# A minibinder against a xylose isomerase-like TIM barrel protein

The starting design was a 66-residue minibinder with two helices, set against a bacterial xylose isomerase-like TIM barrel domain-containing protein.

Target sequence: MKYGVNTMVWTTRVGQKQEALFSRIGEWGFDGAELFLSPEEPADIASVKRTLDRLNLERTTCSVLPRESHLVSTQSEVRARGIEYLKRCLERAADLGAPLMCGPIYAGLGMMSGSRRTEEEWKWAVEGLRVVARRGEELGVTLCLEPLNRFETYFLNTLQDAARLVREIAAPNVRIHFDTFHANIEEQHPAAAVRSVGKDIGHVHISENDRGTPGTGHVDWRGILSALKDVGYDGWLTIESFAEPEPELASAASIWRDLAPSGDDLARQGLNFIKDLTKDLGIQ

Starting binder: KRRMTPNEYILLRVLQGELQAALAASAGSNGPGKLSPEEQRRAEDLLREVNRLIAQYEADKAADDS

A model of the two together, with the target as the first chain:
């Protein structure tokens, strides 16, 4: 397994100004960094790639869809724009040298229809993701589809549904993106859910139940990591959190205490916790 | 004021989801997860502000695309 961290722990910015951050990530013993890259993000991808290459850091990417360009709209023009949007994301991932693009890449970010997903929406997701997967295959990029908790999407919430979606797409480069934060809300038994989908898991986000430092909350870390080992998962364990959000948004009373002393502390302590636990479980 | 970036929008949507989860857990329980009246007011106020910022981003995006 490889250990990663998403840069949203520290910053919403992507670019060469993050060189000191990437250097610290490498020094702490991460194998790579994960970047949110949209086609509209003003980032010098070539410069970022050179920095990561110089530091011997691997990379992954995460993407989302805007509301006007996504795969499950009743409007065919919106669906066509969603397909093109994701193709552009894949091209940026390939330019970065990332082997995968993960995230909730089916519906518009934060879109709630007010109803259960329909069979038409499901069909459109399958059809659209087949087209996107073909482009990913040309570029050597794997798509990893992320079920989210019920407060962030209506479309895909469980590992079982994600496995059904992946199976119906039937592309060799489409896998499940398993996020421990979302699964901790949606799965009665996250470890059992991991075992039920087995080899379909292609990417893992490590996030505590409150987005704090991994190991300080109540996510079933040992059960989940044991299940990942038993199904032969050998991909990424990538820390995702938002430890340094805008102060006015993060300062909500006792329900929103500081997630960690700093992004650096969250990442370092989280990495140490996960590495110690994988070592105890005999995971390589 | 200045325009939010796509990554700042992602952060706002994460915060929105977590606030909605906290409020829902409080409404369904008299035990663990119950917010005090003050905590509930603060969560509701922050959710309104997050929603306003999301709406502003989406309006700015629509104007740029027209």
């Amino acid at each position: 397994m490889k250990y990663g961290v998403n840069t949203m722990v520290w910053t919403t910015r992507v670019g060469q100004k993050q060189e000191a951050l990437f250097s610290r990530i490498g020094e702490w013993g991460f194998d790579g960094a994960e970047l949110f890259l949209s086609p509209e993000e003003p980032a010098d991808i070539a410069s970022v790639k050179r920095t990561l290459d110089r530091l011997n850091l691997e990379r992954t990417t995460c993407s989302v869809l805007p509301r006007e360009s996504h795969l499950v709209s009743t409007q065919s023009e919106v669906r066509a724009r969603g397909i093109e949007y994701l193709k552009r994301c894949l091209e940026r991932a390939a330019d970065l040298g990332a082997p995968l693009m993960c995230g909730p890449i089916y519906a518009g970010l934060g879109m709630m229809s007010g109803s259960r997903r329909t069979e038409e929406e499901w069909k459109w997701a399958v059809e659209g993701l087949r087209v996107v997967a073909r482009r990913g295959e040309e570029l050597g990029v794997t798509l990893c589809l992320e079920p989210l908790n019920r407060f962030e999407t209506y479309f895909l919430n469980t590992l079982q549904d994600a496995a059904r979606l992946v199976r119906e797409i039937a592309a060799p480069n489409v896998r499940i993106h398993f996020d421990t934060f979302h699964a901790n809300i949606e799965e009665q038994h996250p470890a059992a859910a991991v075992r039920s989908v087995g080899k379909d898991i292609g990417h893992v986000h490590i996030s505590e139940n409150d987005r704090g430092t991994p190991g300080t909350g109540h996510v079933d870390w040992r059960g989940i990591l044991s299940a990942l080992k038993d199904v032969g998962y050998d991909g990424w364990l990538t820390i995702e959190s938002f430890a340094e959000p805008e102060p006015e948004l993060a300062s909500a009373a006792s329900i929103w205490r500081d997630l960690a002393p700093s992004g650096d502390d969250l990442a370092r302590q989280g990495l140490n916790f996960i590495k110690d636990l994988t070592k105890d479980l005999g995971i390589q | 004021k200045r325009r939010m970036t796509p990554n700042e929008y992602i952060l706002l949507r994460v915060l929105q989801g977590e606030l909605q989860a906290a409020l829902a857990a409080s409404a369904g329980s008299n035990g663990p997860g119950k917010l005090s009246p003050e905590e509930q007011r603060r969560a509701e106020d922050l959710l309104r502000e997050v929603n306003r910022l999301i709406a502003q981003y989406e309006a700015d995006k629509a104007a740029d695309d027209s």

All structures and outcomes here were computed, and none came from an assay.

The binder's first helix made most of the contacts. Its N7 hydrogen-bonded to the backbone of target T12, I10 lay among target M8, F36, V64 and L109, and E18 formed a salt bridge with target R211. The second helix touched target W256 and paired charges with target E40 and R67. Each candidate was compared with the parent sequence, the best binder up to that point.

## Candidate 1: A to K at position 24

Introducing K24 sharply compromised predicted affinity. A24 had rested against target F151, and the variant could not be placed reliably. A long, charged side chain probably suited this aromatic surface poorly.

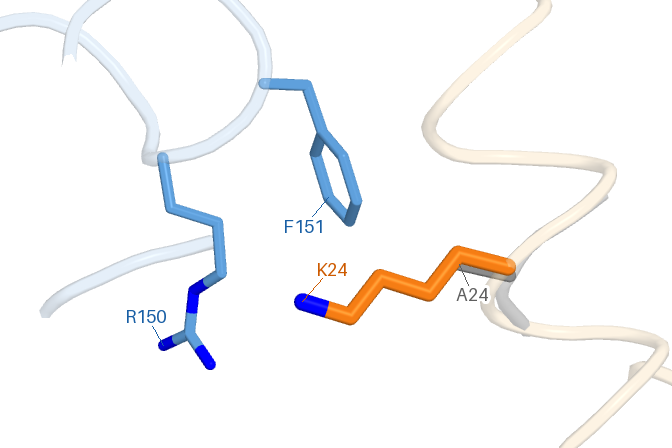
A to K at position 24, overlaid on the parent pose, with the old side chain gray, the new orange, and target R150 and F151 blue. Dashes in these pictures mark polar contacts in a single prediction; the text goes by what most predictions agree on, which may be fewer bonds.

## Candidate 2: R to E at position 13, A to M at position 24

This pair was predicted to be highly detrimental to binding. Binder R13 had touched target L109 and G110, close to the like charge of target R67. Reversing its charge might have eased repulsion, but no dependable pose emerged. Lost packing there or crowding of target F151 by M24 could have been responsible.

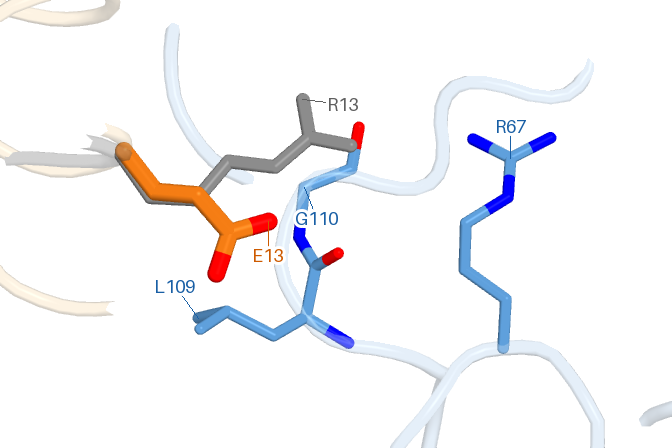
R to E at position 13, overlaid on the parent pose near target R67, L109 and G110.

## Candidate 3: E to W at position 8, L to V at position 12

With W8 and V12 installed, the design was modelled as a far inferior binder. E8 had lain against target T12, while L12 grazed target L249. The variant's placement was uncertain, so contacts could not single out either replacement.

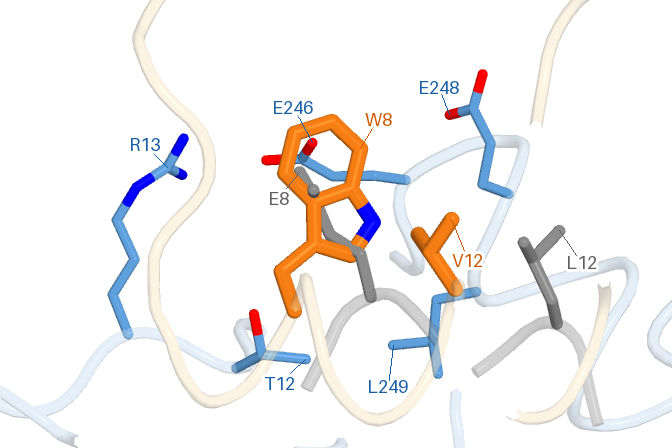
E to W at position 8 and L to V at position 12, near target T12, R13, E246 and L249.

## Candidate 4: R to Q at position 2

The binder received Q2, and predicted binding was impaired. The replacement removed a positive loop charge near target R13, yet left no well-defined pose. The contacts did not explain this loss.

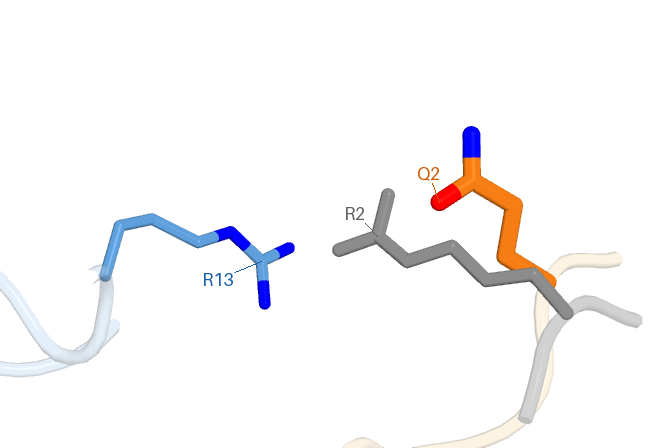
R to Q at position 2, overlaid on the parent pose beside target R13.

## Candidate 5: Q to L at position 20, V to W at position 50

This variant was expected to bind far less tightly than the parent sequence. Q20 had leaned on target F151, whereas V50 had no lasting target contact. No reliable pose remained, perhaps because L20 fitted poorly or bulky W50 disturbed the binder's helices.

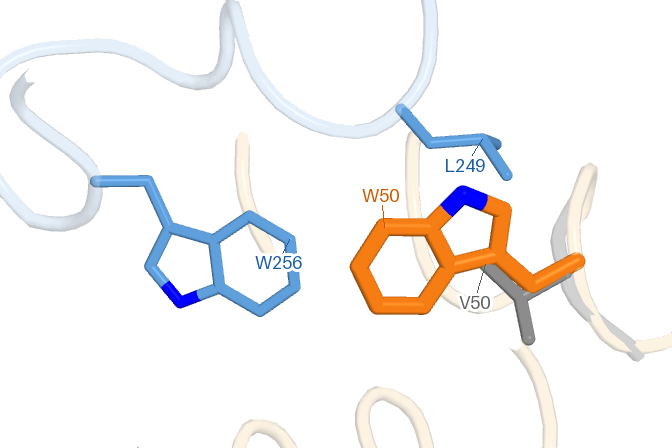
V to W at position 50, overlaid on the parent pose with target L249 and W256.

## Candidate 6: G to D at position 33, E to R at position 49

Introduced together, D33 and R49 improved predicted affinity. Neither position had steadily touched the target before. Now D33, in the loop, grazed target H218, and R49, in the second helix, brushed target A252 and I255. Binder L12 also settled against target L249, and binder R2 no longer lay near target R13, so the benefit may have been indirect. Both replacements were carried forward.

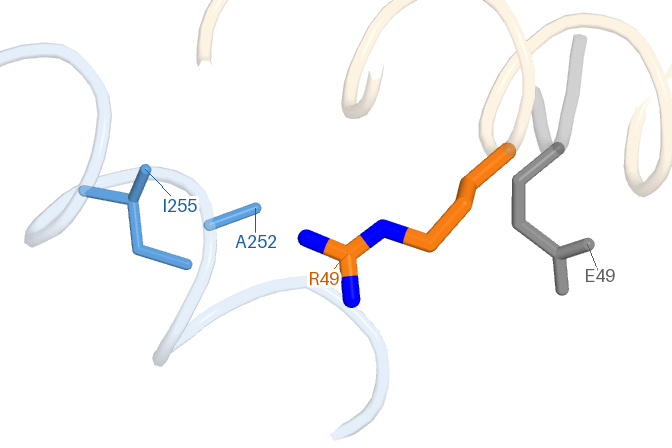
E to R at position 49, with target A252 and I255.

## Candidate 7: N to L at position 7, R to M at position 49

Applied to the new parent sequence, this pair was predicted to harm binding severely. N7 had hydrogen-bonded to the backbone of target T12 and F36. L7 still packed there, but its nonpolar side chain could not make those bonds. The pose shifted, and I10 lost target M8 and F36. M49 only grazed target E248, making position 7 the likelier cause.

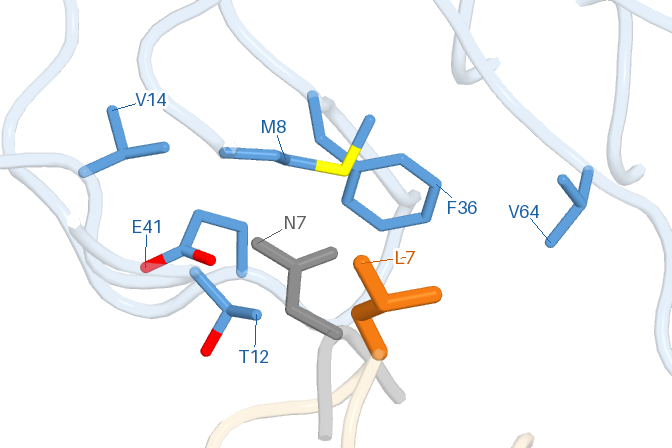
N to L at position 7, near target M8, T12 and F36.

## Candidate 8: I to M at position 10, Q to V at position 20

With M10 and V20 in place, the design was a much poorer predicted binder. M10 kept isoleucine's contacts with target F36 and V64 but lost target M8, and binder Y9 left target L109. V20 still touched target F151, as Q20 had. Either replacement could have contributed.

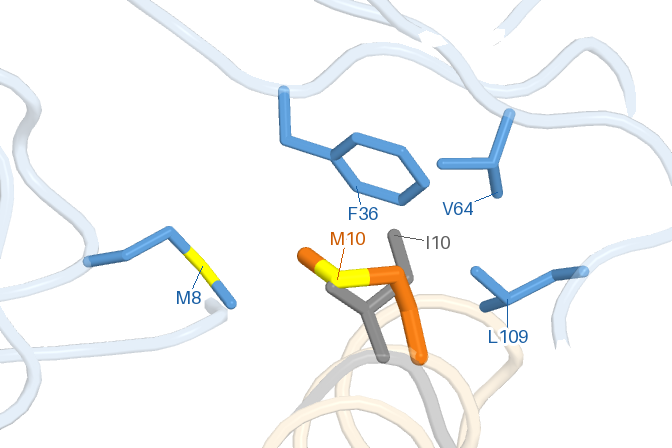
I to M at position 10, among target M8, F36, V64 and L109.

## Candidate 9: I to F at position 10

The binder was changed by F10 alone, and a large impairment of computed binding followed. The ring kept target F36 and V64 but traded target M8 for L109, which binder Y9 lost. It may have been too bulky to seat well in this parent sequence.

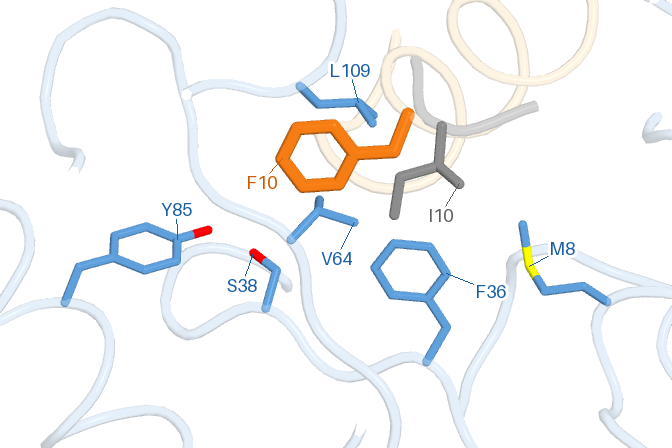
I to F at position 10, among target M8, F36, V64 and L109.

## Candidate 10: N to V at position 7, L to N at position 35

This variant was predicted to hold the target much more weakly. V7 touched target T12 and F36 without asparagine's hydrogen bonds, and N35 gave up leucine's faint contact with target W256. The binder adopted a different pose, plausibly because those bonds had aligned its first helix.

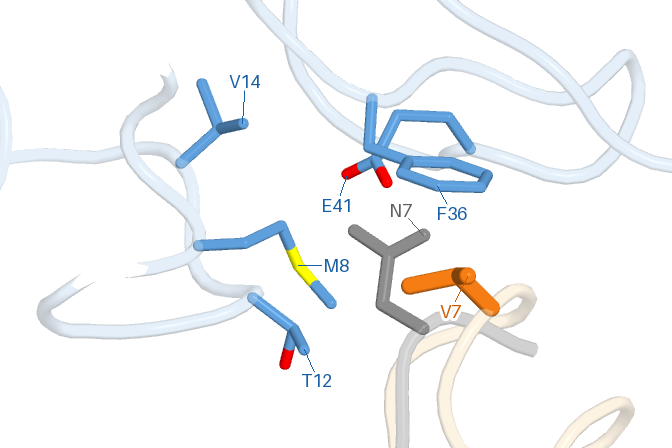
N to V at position 7, near target M8, T12 and F36.

## Candidate 11: P to L at position 6, L to A at position 12

Introducing L6 and A12 greatly reduced modelled affinity. P6 had rested on target S38 and L12 on target L249, and the variant found no dependable pose. Alanine may have been too short to keep its contact, though the replacements were not separated.

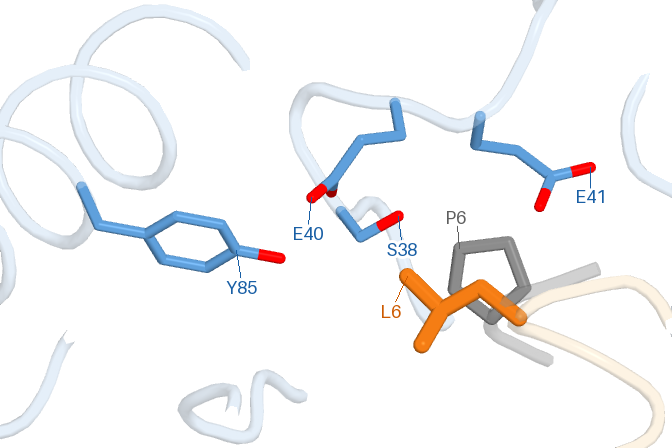
P to L at position 6, overlaid on the parent pose near target S38, E40, E41 and Y85.

## Candidate 12: Y to V at position 9, E to Y at position 18

These replacements were predicted to be very damaging to binding. Y9 had covered target L109, while E18 lay against target F181 and paired with target R211. The variant's placement was unresolved. Less packing at position 9 and the missing negative charge at 18 were both plausible causes.

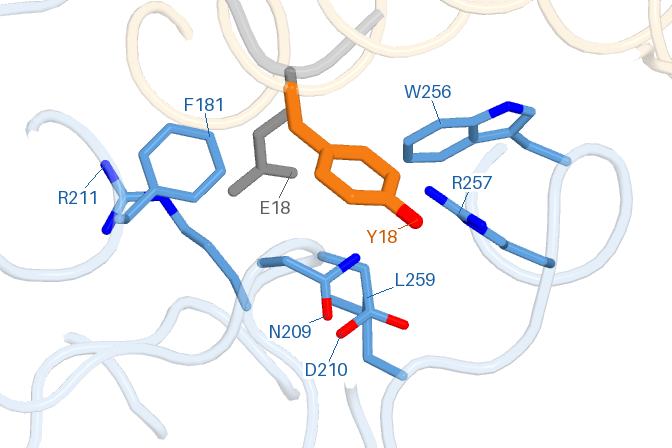
E to Y at position 18, overlaid on the parent pose near target F181, R211 and W256.

## Candidate 13: N to Y at position 7

With Y7 installed, the design was computed to be a far inferior binder. Tyrosine kept target M8 and T12 and added packing with target F36 and V64, but the hydrogen bonds to the backbone vanished and the pose changed. Extra nonpolar contact apparently could not replace asparagine's amide.

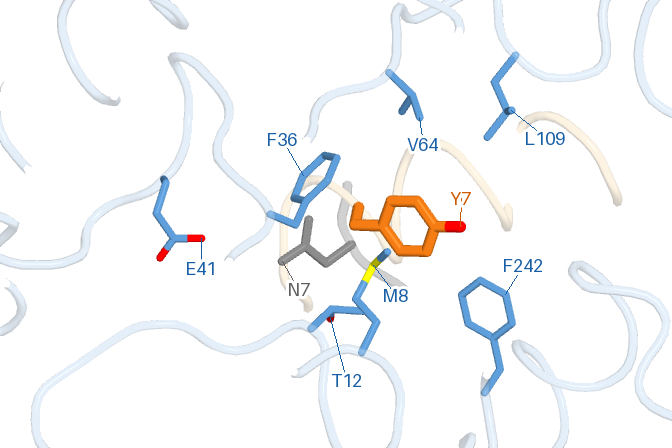
N to Y at position 7, among target M8, T12, F36 and V64.

## Candidate 14: P to F at position 6

The binder received F6, and predicted binding was enhanced. Where proline had touched only target S38, phenylalanine also reached target V64 and P66, a nonpolar patch that probably suited its ring. Binder T5 and the backbones of F6 and N7 gained hydrogen bonds to target E41. Although N7 lost its bond to target F36 and L12 left target L249, F6 was carried forward.

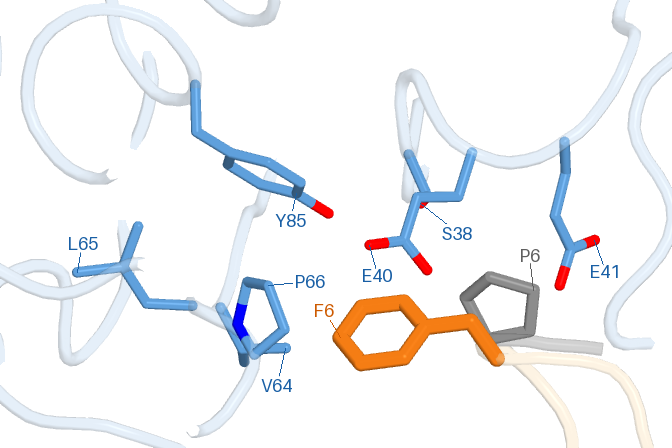
P to F at position 6, near target S38, E41, V64 and P66.

## Candidate 15: I to F at position 10, D to R at position 65

This variant was expected to bind more tightly than the parent sequence. Unlike in candidate 9, F10 kept all of isoleucine's partners, now target M8, F36, V64 and L109. Binder F6 also reached target L109. R65 made no lasting contact but removed a negative charge near target E68, while binder K61 lost its salt bridge with target E40. The gain may have come from F10 fitting better alongside F6, from reduced repulsion, or both. Both replacements were kept.

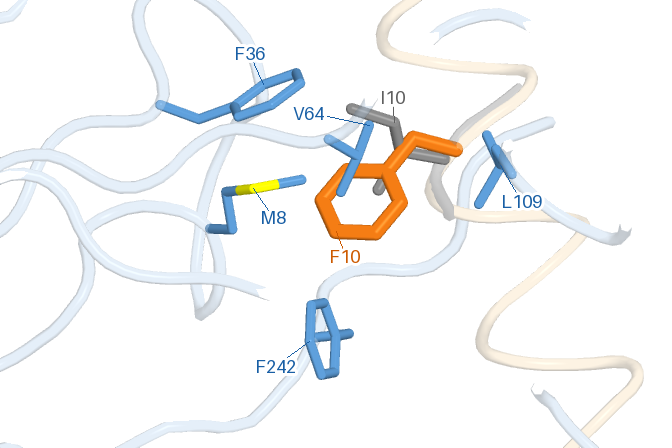
I to F at position 10, among target M8, F36, V64, L109 and F242.

## Candidate 16: F to N at position 6, A to F at position 43

Introduced together, N6 and F43 heavily compromised predicted affinity. F6 had spanned target E40, V64, P66 and L109, and A43 sat against target W256. No reliable pose remained, possibly because N6 left that patch uncovered or F43 crowded the tryptophan.

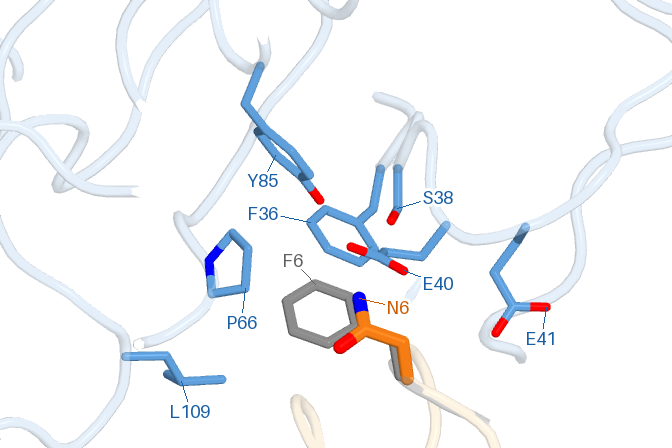
F to N at position 6, overlaid on the parent pose near target E40, P66 and L109.

## Candidate 17: R to E at position 49

Restoring E49 was predicted to be roughly neutral for binding. R49 had only brushed target E248 and A252, and glutamate made no steady contact. Binder L35 gained target W256, while binder R42 lost a hydrogen bond to the backbone of target I255. Charge at position 49 seemed to matter little here, and the parent sequence was retained.

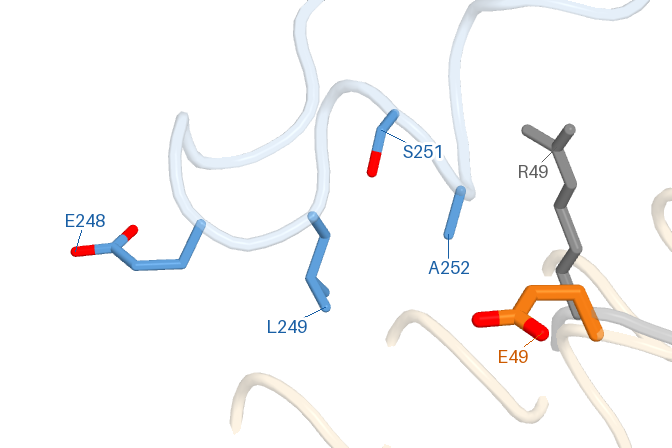
R to E at position 49, near target E248, L249 and A252.

## The final design

The best design was candidate 15: KRRMTFNEYFLLRVLQGELQAALAASAGSNGPDKLSPEEQRRAEDLLRRVNRLIAQYEADKAADRS

It carried F6, F10, D33, R49 and R65. Its interface was modelled with confidence, and its predicted binding was far better than the starting design's.

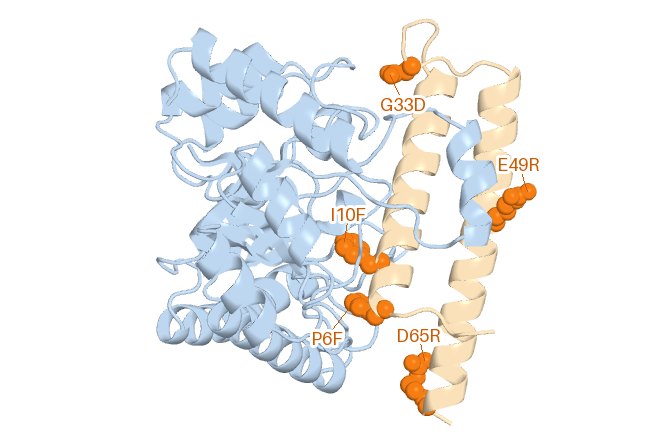
The final complex, with the target pale blue, the binder pale orange, and side chains that differ from the start as orange spheres.

## What this target wants from a binder

The predictions favored a first helix combining nonpolar packing with well-placed polar groups. Phenylalanine at binder position 6 covered target V64, P66 and L109. Position 7 favored asparagine, which bonded to the backbone of target T12. Position 10 suited a hydrophobic side chain reaching target M8 as well as F36 and V64, with phenylalanine favored only alongside F6 and R65.

Farther along, the favored design kept E18 paired with target R211, Q20 against target F151, and small alanines at positions 24 and 43 against target F151 and W256. Of these, only position 24 was changed alone. The predictions argued against leucine, valine or tyrosine at position 7 and long side chains at 24. They also cautioned against assuming that removing a like charge helps, or that a replacement behaves the same in every parent sequence.